The target was a bacterial TfoX N-terminal domain-containing protein.

Target sequence: MGTKGDKLTPVSQAAAEQLVSRLAKVEGISAKKMFGGHGIFHQGKMFGIVDSKGNVYFKVNDSSYKKYAEQDSHKHGKMPYYSVPVKVLENEVTLLEWAWESIEISKL

Starting nanobody (VHH), numbered sequentially along the chain: ELQLVESGGGLVQAGGSLTVSCAASGFPLSDYLQGWSRQAPGKERELVAMIIDRLYSEYADTVEGRFTISRDNAKNTLYLQMNSLKPEDTAMYYCVANSLLDFISGDNDFDYWGQGTQVTVSG

The two are predicted to dock like this:
Amino acid sequence: MGTKGDKLTPVSQAAAEQLVSRLAKVEGISAKKMFGGHGIFHQGKMFGIVDSKGNVYFKVNDSSYKKYAEQDSHKHGKMPYYSVPVKVLENEVTLLEWAWESIEISKL
Amino acid sequence: ELQLVESGGGLVQAGGSLTVSCAASGFPLSDYLQGWSRQAPGKERELVAMIIDRLYSEYADTVEGRFTISRDNAKNTLYLQMNSLKPEDTAMYYCVANSLLDFISGDNDFDYWGQGTQVTVSG
């Protein structure tokens, strides 16, 4: 049992599987384990990240950044991915809307 | 089908630099998720660098700040510029790629692998 404080991150795996399942109405959603976490892809373009602690991030651009900043979201390293607010994660309709926005941004 | 051929490996002194290349044929690399993996003697394979999109790439912590991945679409070639090399960077370096539509579990589970190019860093 080396889940906490070890190399294994079952929290990341569970969060990635849950996110993919919750977005299942969108065809072509997949997850790939990489760099201690997961990349979340739509048709081969990464639009989301689940980190080693299970935190969910979506890709932003200049037009979408403000609503993340208003919720005190934080950036994932140097990449244009910001943490998804808890209130968004708690609402299936809102989650899908924010995910679609990031999917569109990933195609630009 | 996509084919990957690495080149540019060799012996280099610690602190030195080296660029390895991956020439792709059959399909444009830009239609694939691609990167570099390495395997040191007696160790498991380690994903080293990956292109995320045109503006961003991601790296293993062990190489961050020292290695740079890039792609030349006109030549259909992926590069890994390795600076400030250390003896622990000694490994076989593989160009790796995955179809953008495939779901893959596992750390280094890629559909396409080159034959590898050996990089040896003398200390």
């Amino acid at each position: 049992m080396g889940t906490k404080g070890d190399k294994l991150t079952p929290v990341s795996q569970a969060a990635a599987e849950q996110l993919v399942s919750r977005l299942a109405k969108v065809e072509g959603i997949s997850a790939k384990k990489m760099f201690g976490g997961h990349g979340i892809f739509h048709q081969g373009k990464m639009f989301g990240i689940v980190d080693s602690k299970g935190n969910v991030y979506f890709k932003v651009n200049d037009s979408s950044y403000k609503k993340y900043a208003e919720q005190d979201s934080h950036k994932h390293g140097k990449m244009p991915y910001y943490s998804v607010p808890v209130k968004v994660l708690e609402n299936e309709v809102t989650l899908l809307e924010w995910a679609w926005e990031s999917i569109e941004i990933s195609k630009l | 089908e996509l084919q990957l051929v690495e080149s540019g490996g060799g012996l280099v002194q610690a602190g030195g630099s080296l660029t390895v290349s991956c020439a792709a044929s059959g399909f444009p690399l830009s239609d694939y998720l691609q990167g570099w993996s390495r395997q040191a003697p007696g160790k498991e394979r380690e994903l080293v660098a990956m292109i995320i999109d045109r503006l961003y790439s991601e790296y293993a912590d062990t190489v961050e700040g020292r290695f740079t991945i890039s792609r030349d679409n006109a030549k259909n070639t992926l590069y890994l510029q390795m600076n400030s090399l250390k003896p622990e960077d000694t490994a076989m370096y593989y160009c790796v790629a995955n179809s953008l539509l495939d779901f893959i579990s596992g750390d280094n589970d890629f559909d396409y692998w080159g034959q590898g190019t050996q990089v040896t860093v003398s200390g």

All structures, and all verdicts on whether a swap helped or hurt binding, were computed rather than measured.

D53→A + G106→L left the nanobody a weaker predicted binder than the template, meaning the best design so far, here the starting sequence. In CDR2, D53 had formed a salt bridge with target K59, while G106 in CDR3 had only grazed target K33. The variant could not be placed reliably on the target. Losing the charge or crowding a flexible loop position could each have been responsible.

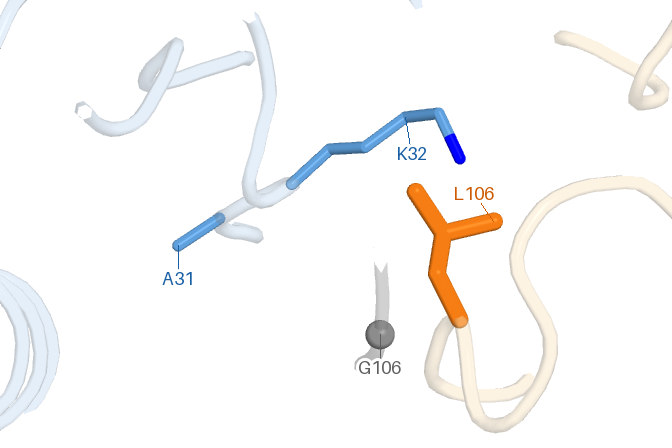
G106→L near target A31 and K32, with the variant laid onto the earlier pose, the old side chain in gray, the new one in orange and target residues in blue. Only one of the repeated predictions is pictured each time, with dashes for its possible hydrogen bonds; the text goes by what most predictions agree on, which may be fewer bonds.

Versus the template, E58→Q + I104→F was predicted to bind about equally well, and it was not kept. Glutamine at binder position 58 rested on target F35, as glutamate had. In CDR3, I104 had only brushed target A31 and K32, whereas phenylalanine lay against target A16, E17, A31 and H38. The broader contact brought the pair no net benefit.

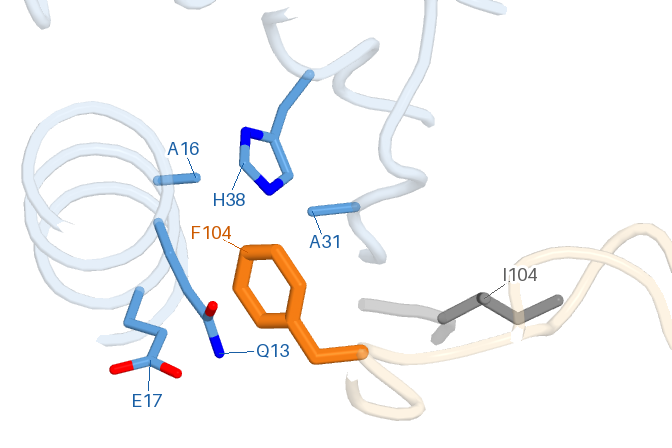
I104→F among target Q13, A16, E17, A31 and H38, with the old binder laid onto the new pose.

The L29→S + E58→Q variant was modelled as binding the target worse. No dependable pose emerged. Binder L29, in CDR1, had made no lasting target contact, and E58 had leaned on target F35. Since E58→Q had been tolerated alongside I104→F, suspicion fell on L29→S, which may have removed hydrophobic support from within the nanobody.

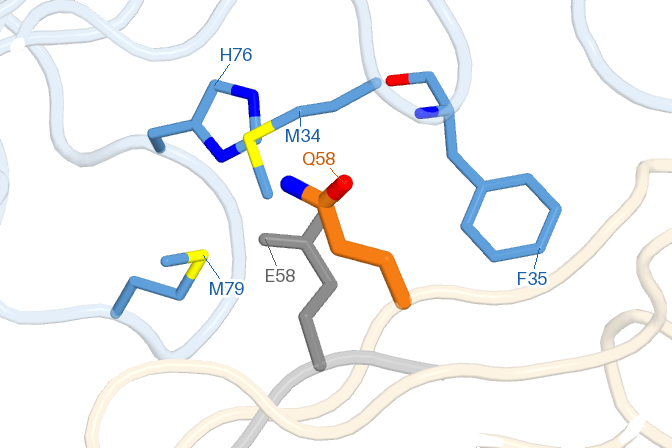
E58→Q beside target M34, F35, H76 and M79.

L33→R + D102→G, when placed in the template, shifted predicted binding unfavorably. In CDR1, L33 had sat against target K32 and F41, while D102 in CDR3 had hardly reached target S30. Arginine would bring a positive charge close to the lysine, and glycine could loosen CDR3, but the variant's placement was too uncertain to support either explanation.

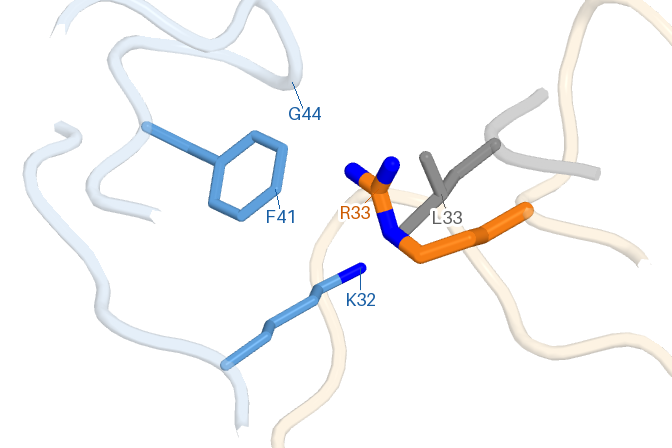
L33→R with target K32, F41 and G44.

Adding R54→Y + Y59→K to the binder was expected to weaken binding. R54 in CDR2 had donated a hydrogen bond to the backbone of target L108, and binder Y59 had skimmed target F35. The variant had no reliable pose. Tyrosine may have been unable to reproduce the bond made by the long, flexible arginine, although the new lysine could also have contributed.

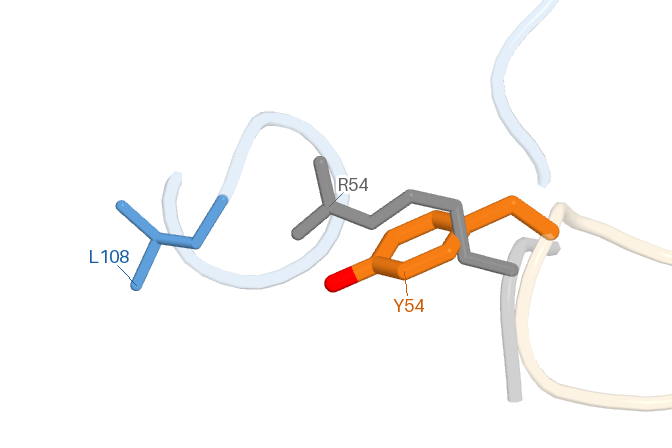
R54→Y next to target L108.

R54→Y + E58→T made the nanobody a weaker binder in the prediction. The swaps replaced the side chains that had bonded to target L108 and rested on target F35, and no trustworthy complex resulted. A repeat loss with R54→Y pointed toward that swap, but it was never tested alone, and the short threonine might also have fallen short of F35.

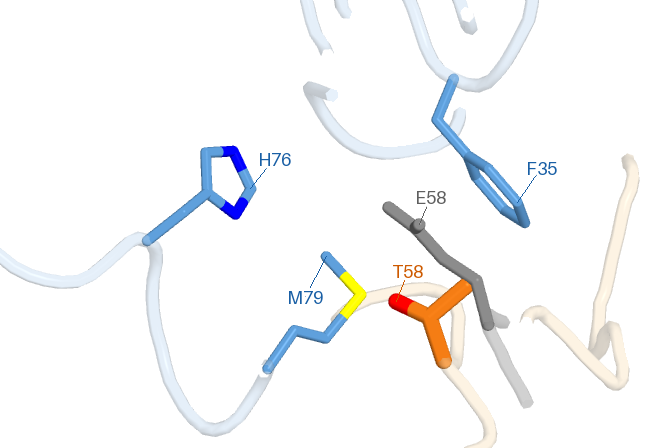
E58→T near target F35, H76 and M79.

Compared with the template, L33→T + R54→A was computed to bind worse. The new contacts could not be established. Threonine offered less hydrophobic surface for target K32 and F41, and alanine had no side-chain donor for the backbone of target L108, so either swap was a plausible cause. The starting sequence remained the template.

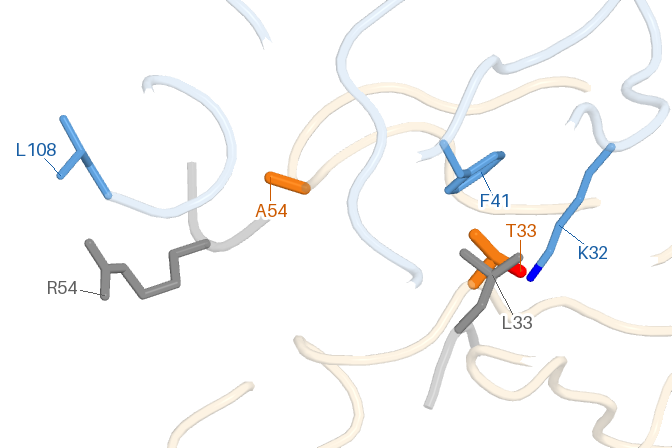
L33→T + R54→A with target K32, F41 and L108.

The N98→E + F103→V variant was predicted to bind the target far better, and it became the template. In CDR3, N98 had lacked a stable partner, whereas E98 lay against target K32 and formed a salt bridge with it. Binder F103 had rested on target S30, while V103 met V20 on a target helix and made a backbone-to-backbone hydrogen bond with A31 on a target strand. Binder S105 also paired its backbone with A31, and binder L100 gained contact with target F41. The smaller, β-branched valine may have helped CDR3 align with the strand while glutamate held the lysine, but their contributions could not be separated.

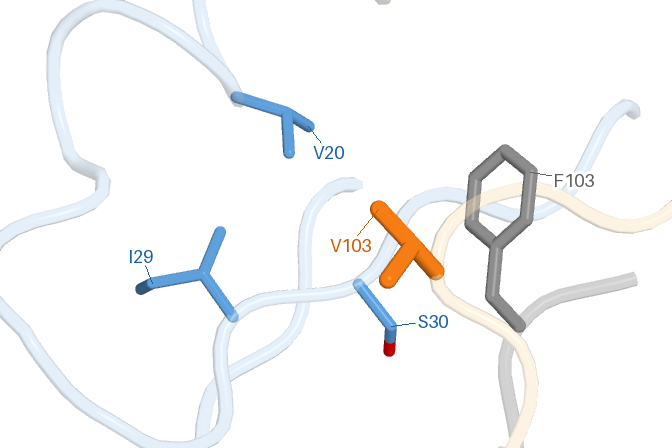
F103→V near target V20, I29 and S30, with the old binder laid onto the new pose.

Placed in this template, I52→L + F110→M shifted modelled binding sharply for the worse. Leucine in CDR2 kept the contacts of I52 with target M46 and M79 and added target M34. In CDR3, however, F110 had lain against target K32, and methionine found no steady partner. Losing a flat ring along the lysine's hydrocarbon stem was a likely cost, though the altered branching at position 52 may also have mattered.

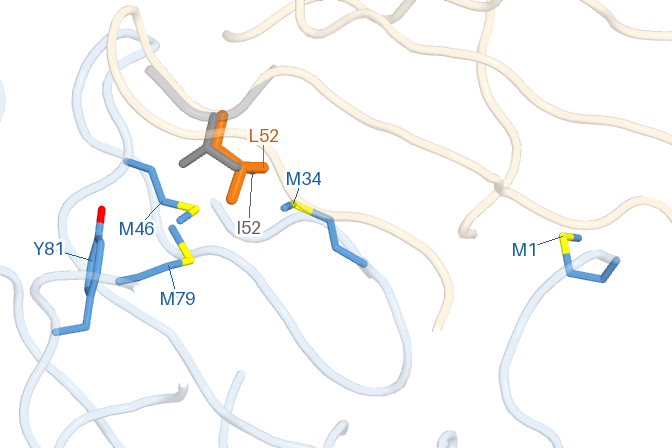
I52→L among target M1, M34, M46, M79 and Y81.

Introducing D53→E + S105→E was expected to make binding much weaker. Binder D53 had paired with target K59, and the backbone of binder S105 had bonded to those of target A31 and K33. The variant settled into no credible pose. Glutamate kept the charge at 53 but may have overshot the lysine, while a larger, charged residue at 105 could have disturbed the strand pairing.

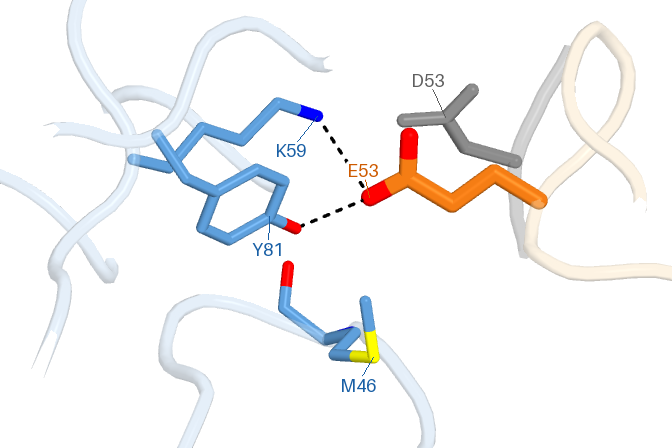
D53→E beside target M46, K59 and Y81.

Y56→V + G106→N left the nanobody a poorer predicted binder. Valine in CDR2 still touched target M79 and P80, and asparagine preserved the backbone hydrogen bond from binder position 106 to target K32. With the partners unchanged, the contacts did not explain the loss, although valine would cover less surface than an aromatic ring.

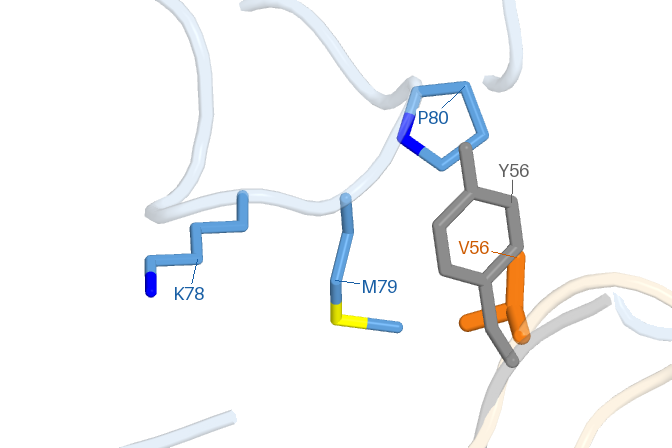
Y56→V with target K78, M79 and P80.

Against the template, L33→I + M50→G was computed to bind far worse. Binder L33 had contacted target K32 and F41, and M50 in CDR2 had covered target M34 and F35. The variant could not be positioned with confidence. Glycine probably left a gap at this hydrophobic patch, but a cost from reshaping position 33 could not be excluded.

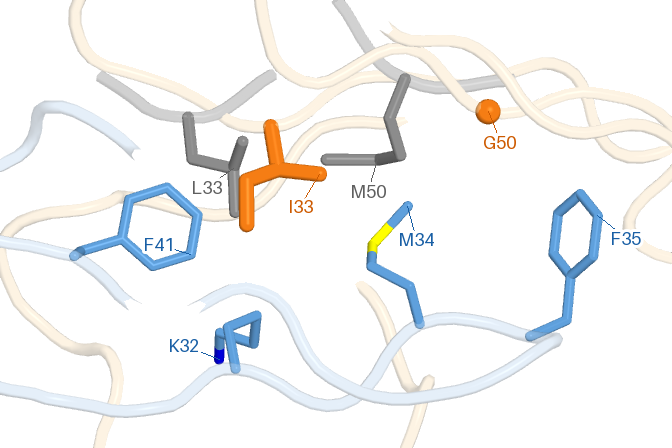
L33→I + M50→G near target K32, M34, F35 and F41.

The I52→M + F110→Y variant bound the target far worse in the model. Binder M52 retained target M46 and M79 and reached M34, while binder Y110 stayed on target K32, so no lost contact accounted for the drop. Together with I52→L + F110→M, this suggested that at least one of the two positions was sensitive even to conservative swaps.

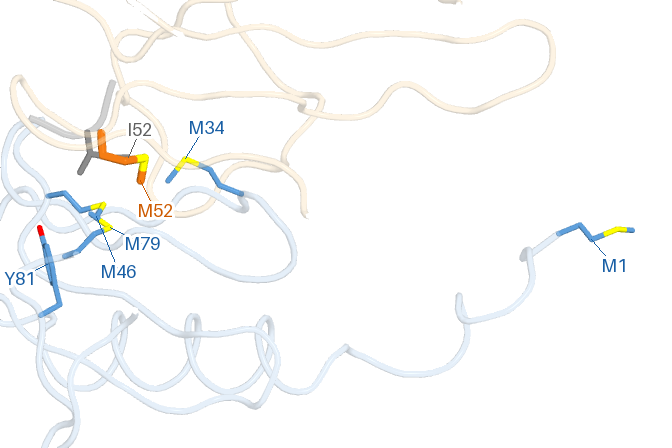
I52→M among target M1, M34, M46, M79 and Y81.

D102→V + D107→E, once in the template, shifted predicted binding favorably, and both swaps were carried forward. In CDR3, D102 had scarcely met target S30, whereas V102 bonded to it through the backbone. Binder E107 kept the contact of D107 with target K33, made a backbone hydrogen bond to target K32 and bonded to the backbone of target F35. Binder S105 gained packing and a hydrogen bond with K32, while binder L100 lost touch with target G44. Glutamate's extra reach and valine's preference for extended backbones may both have improved the fit along the strand.

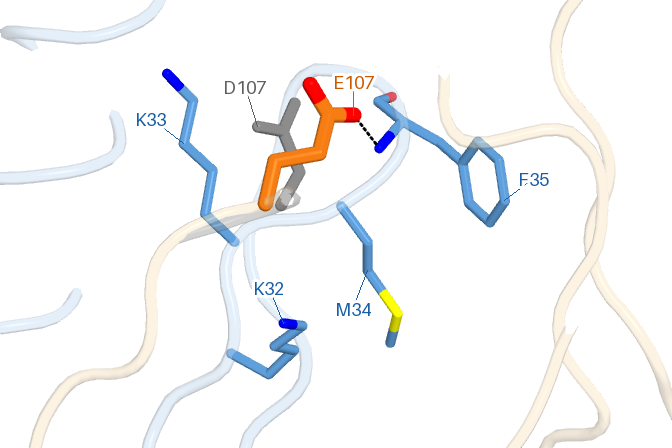
D107→E alongside target K32, K33, M34 and F35.

Adding Y56→W + F110→I was expected to weaken binding greatly. Binder Y56 had lain over target M79 and P80, and binder F110 over target K32, but the variant gave no convincing pose. Tryptophan may have been too bulky, or isoleucine a poor substitute for the ring. As before, F110 had been replaced together with another residue, so its share of the loss stayed uncertain.

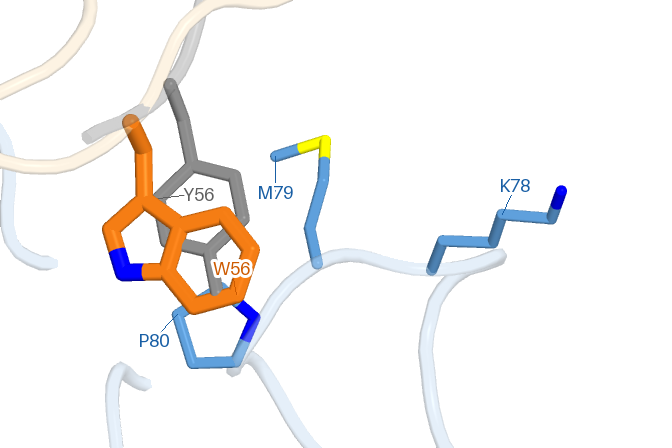
Y56→W with target K78, M79 and P80.

E58→M + E98→D made the nanobody a stronger predicted binder, and this variant became the template. Binder M58 kept the contacts that E58 by then had with target F35 and M79 and added target M1, plausibly suiting these nonpolar neighbors better than a carboxylate. Binder D98 held the salt bridge to target K32 without glutamate's packing. Elsewhere, framework D61 gained a hydrogen bond to the backbone of target K4, binder L100 returned to target G44, and binder S105 gave up its added contacts with K32. Neither swap could be credited alone.

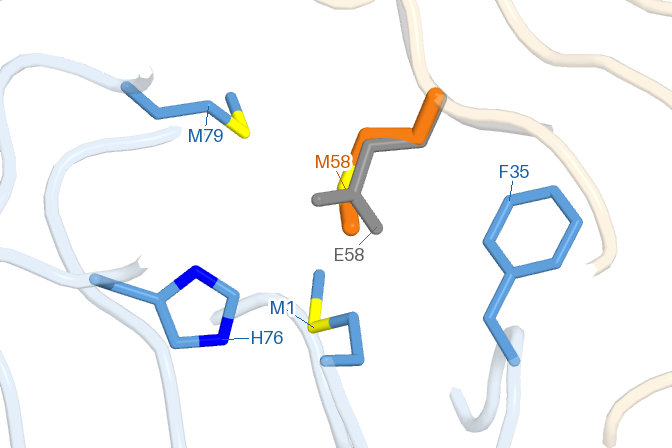
E58→M among target M1, F35, H76 and M79.

Versus the template, P28→T + Q34→M was predicted to bind about as well, and it was not adopted. Neither CDR1 position engaged the target consistently before or after the swaps, which fitted the neutral result. Binder D98 picked up packing against target K32 without evident benefit.

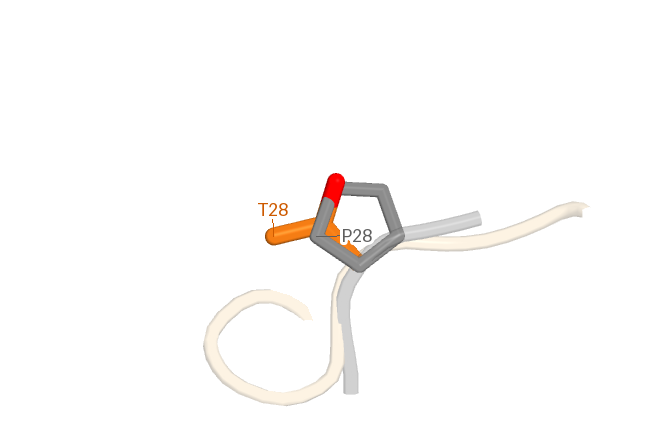
P28→T, with no target residue close enough to be drawn.

The best design overall differed from the start by E58→M + N98→D + D102→V + F103→V + D107→E. It was predicted to bind far better than the starting nanobody, and its interface was modelled with confidence.

Final sequence: ELQLVESGGGLVQAGGSLTVSCAASGFPLSDYLQGWSRQAPGKERELVAMIIDRLYSMYADTVEGRFTISRDNAKNTLYLQMNSLKPEDTAMYYCVADSLLVVISGENDFDYWGQGTQVTVSG

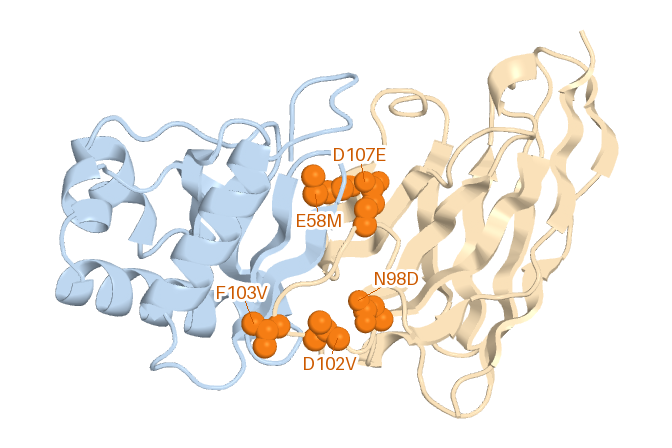
The whole final complex, with the target in pale blue, the binder in pale orange and the side chains that differ from the start as orange spheres.

The predictions favored a CDR3 that ran along the target's S30 to K33 strand, with backbone hydrogen bonds from binder V103, S105, G106 and D109. Valines at 102 and 103 and glutamate at 107 belonged to improving pairs. Target K32 was central, taking a salt bridge from an acidic residue at binder position 98 and contact from the ring of binder F110. Binder D53 supplied the matching charge for target K59.

Around these polar contacts, the predictions favored hydrophobic side chains: binder L33 and L100 on target F41; binder L47, M50, M58 and A60 around target F35; and binder I52 and Y56 across target M46, M79 and P80. They disfavored variants that stripped the side chain from binder position 50, resized 53 or 56, enlarged 105 or 106, or replaced L29, L33, I52, R54 or F110. Because every swap came in a pair, these cautions applied most firmly to the combinations tried. Extra contact alone, as with phenylalanine at binder position 104, was no guarantee of better predicted binding.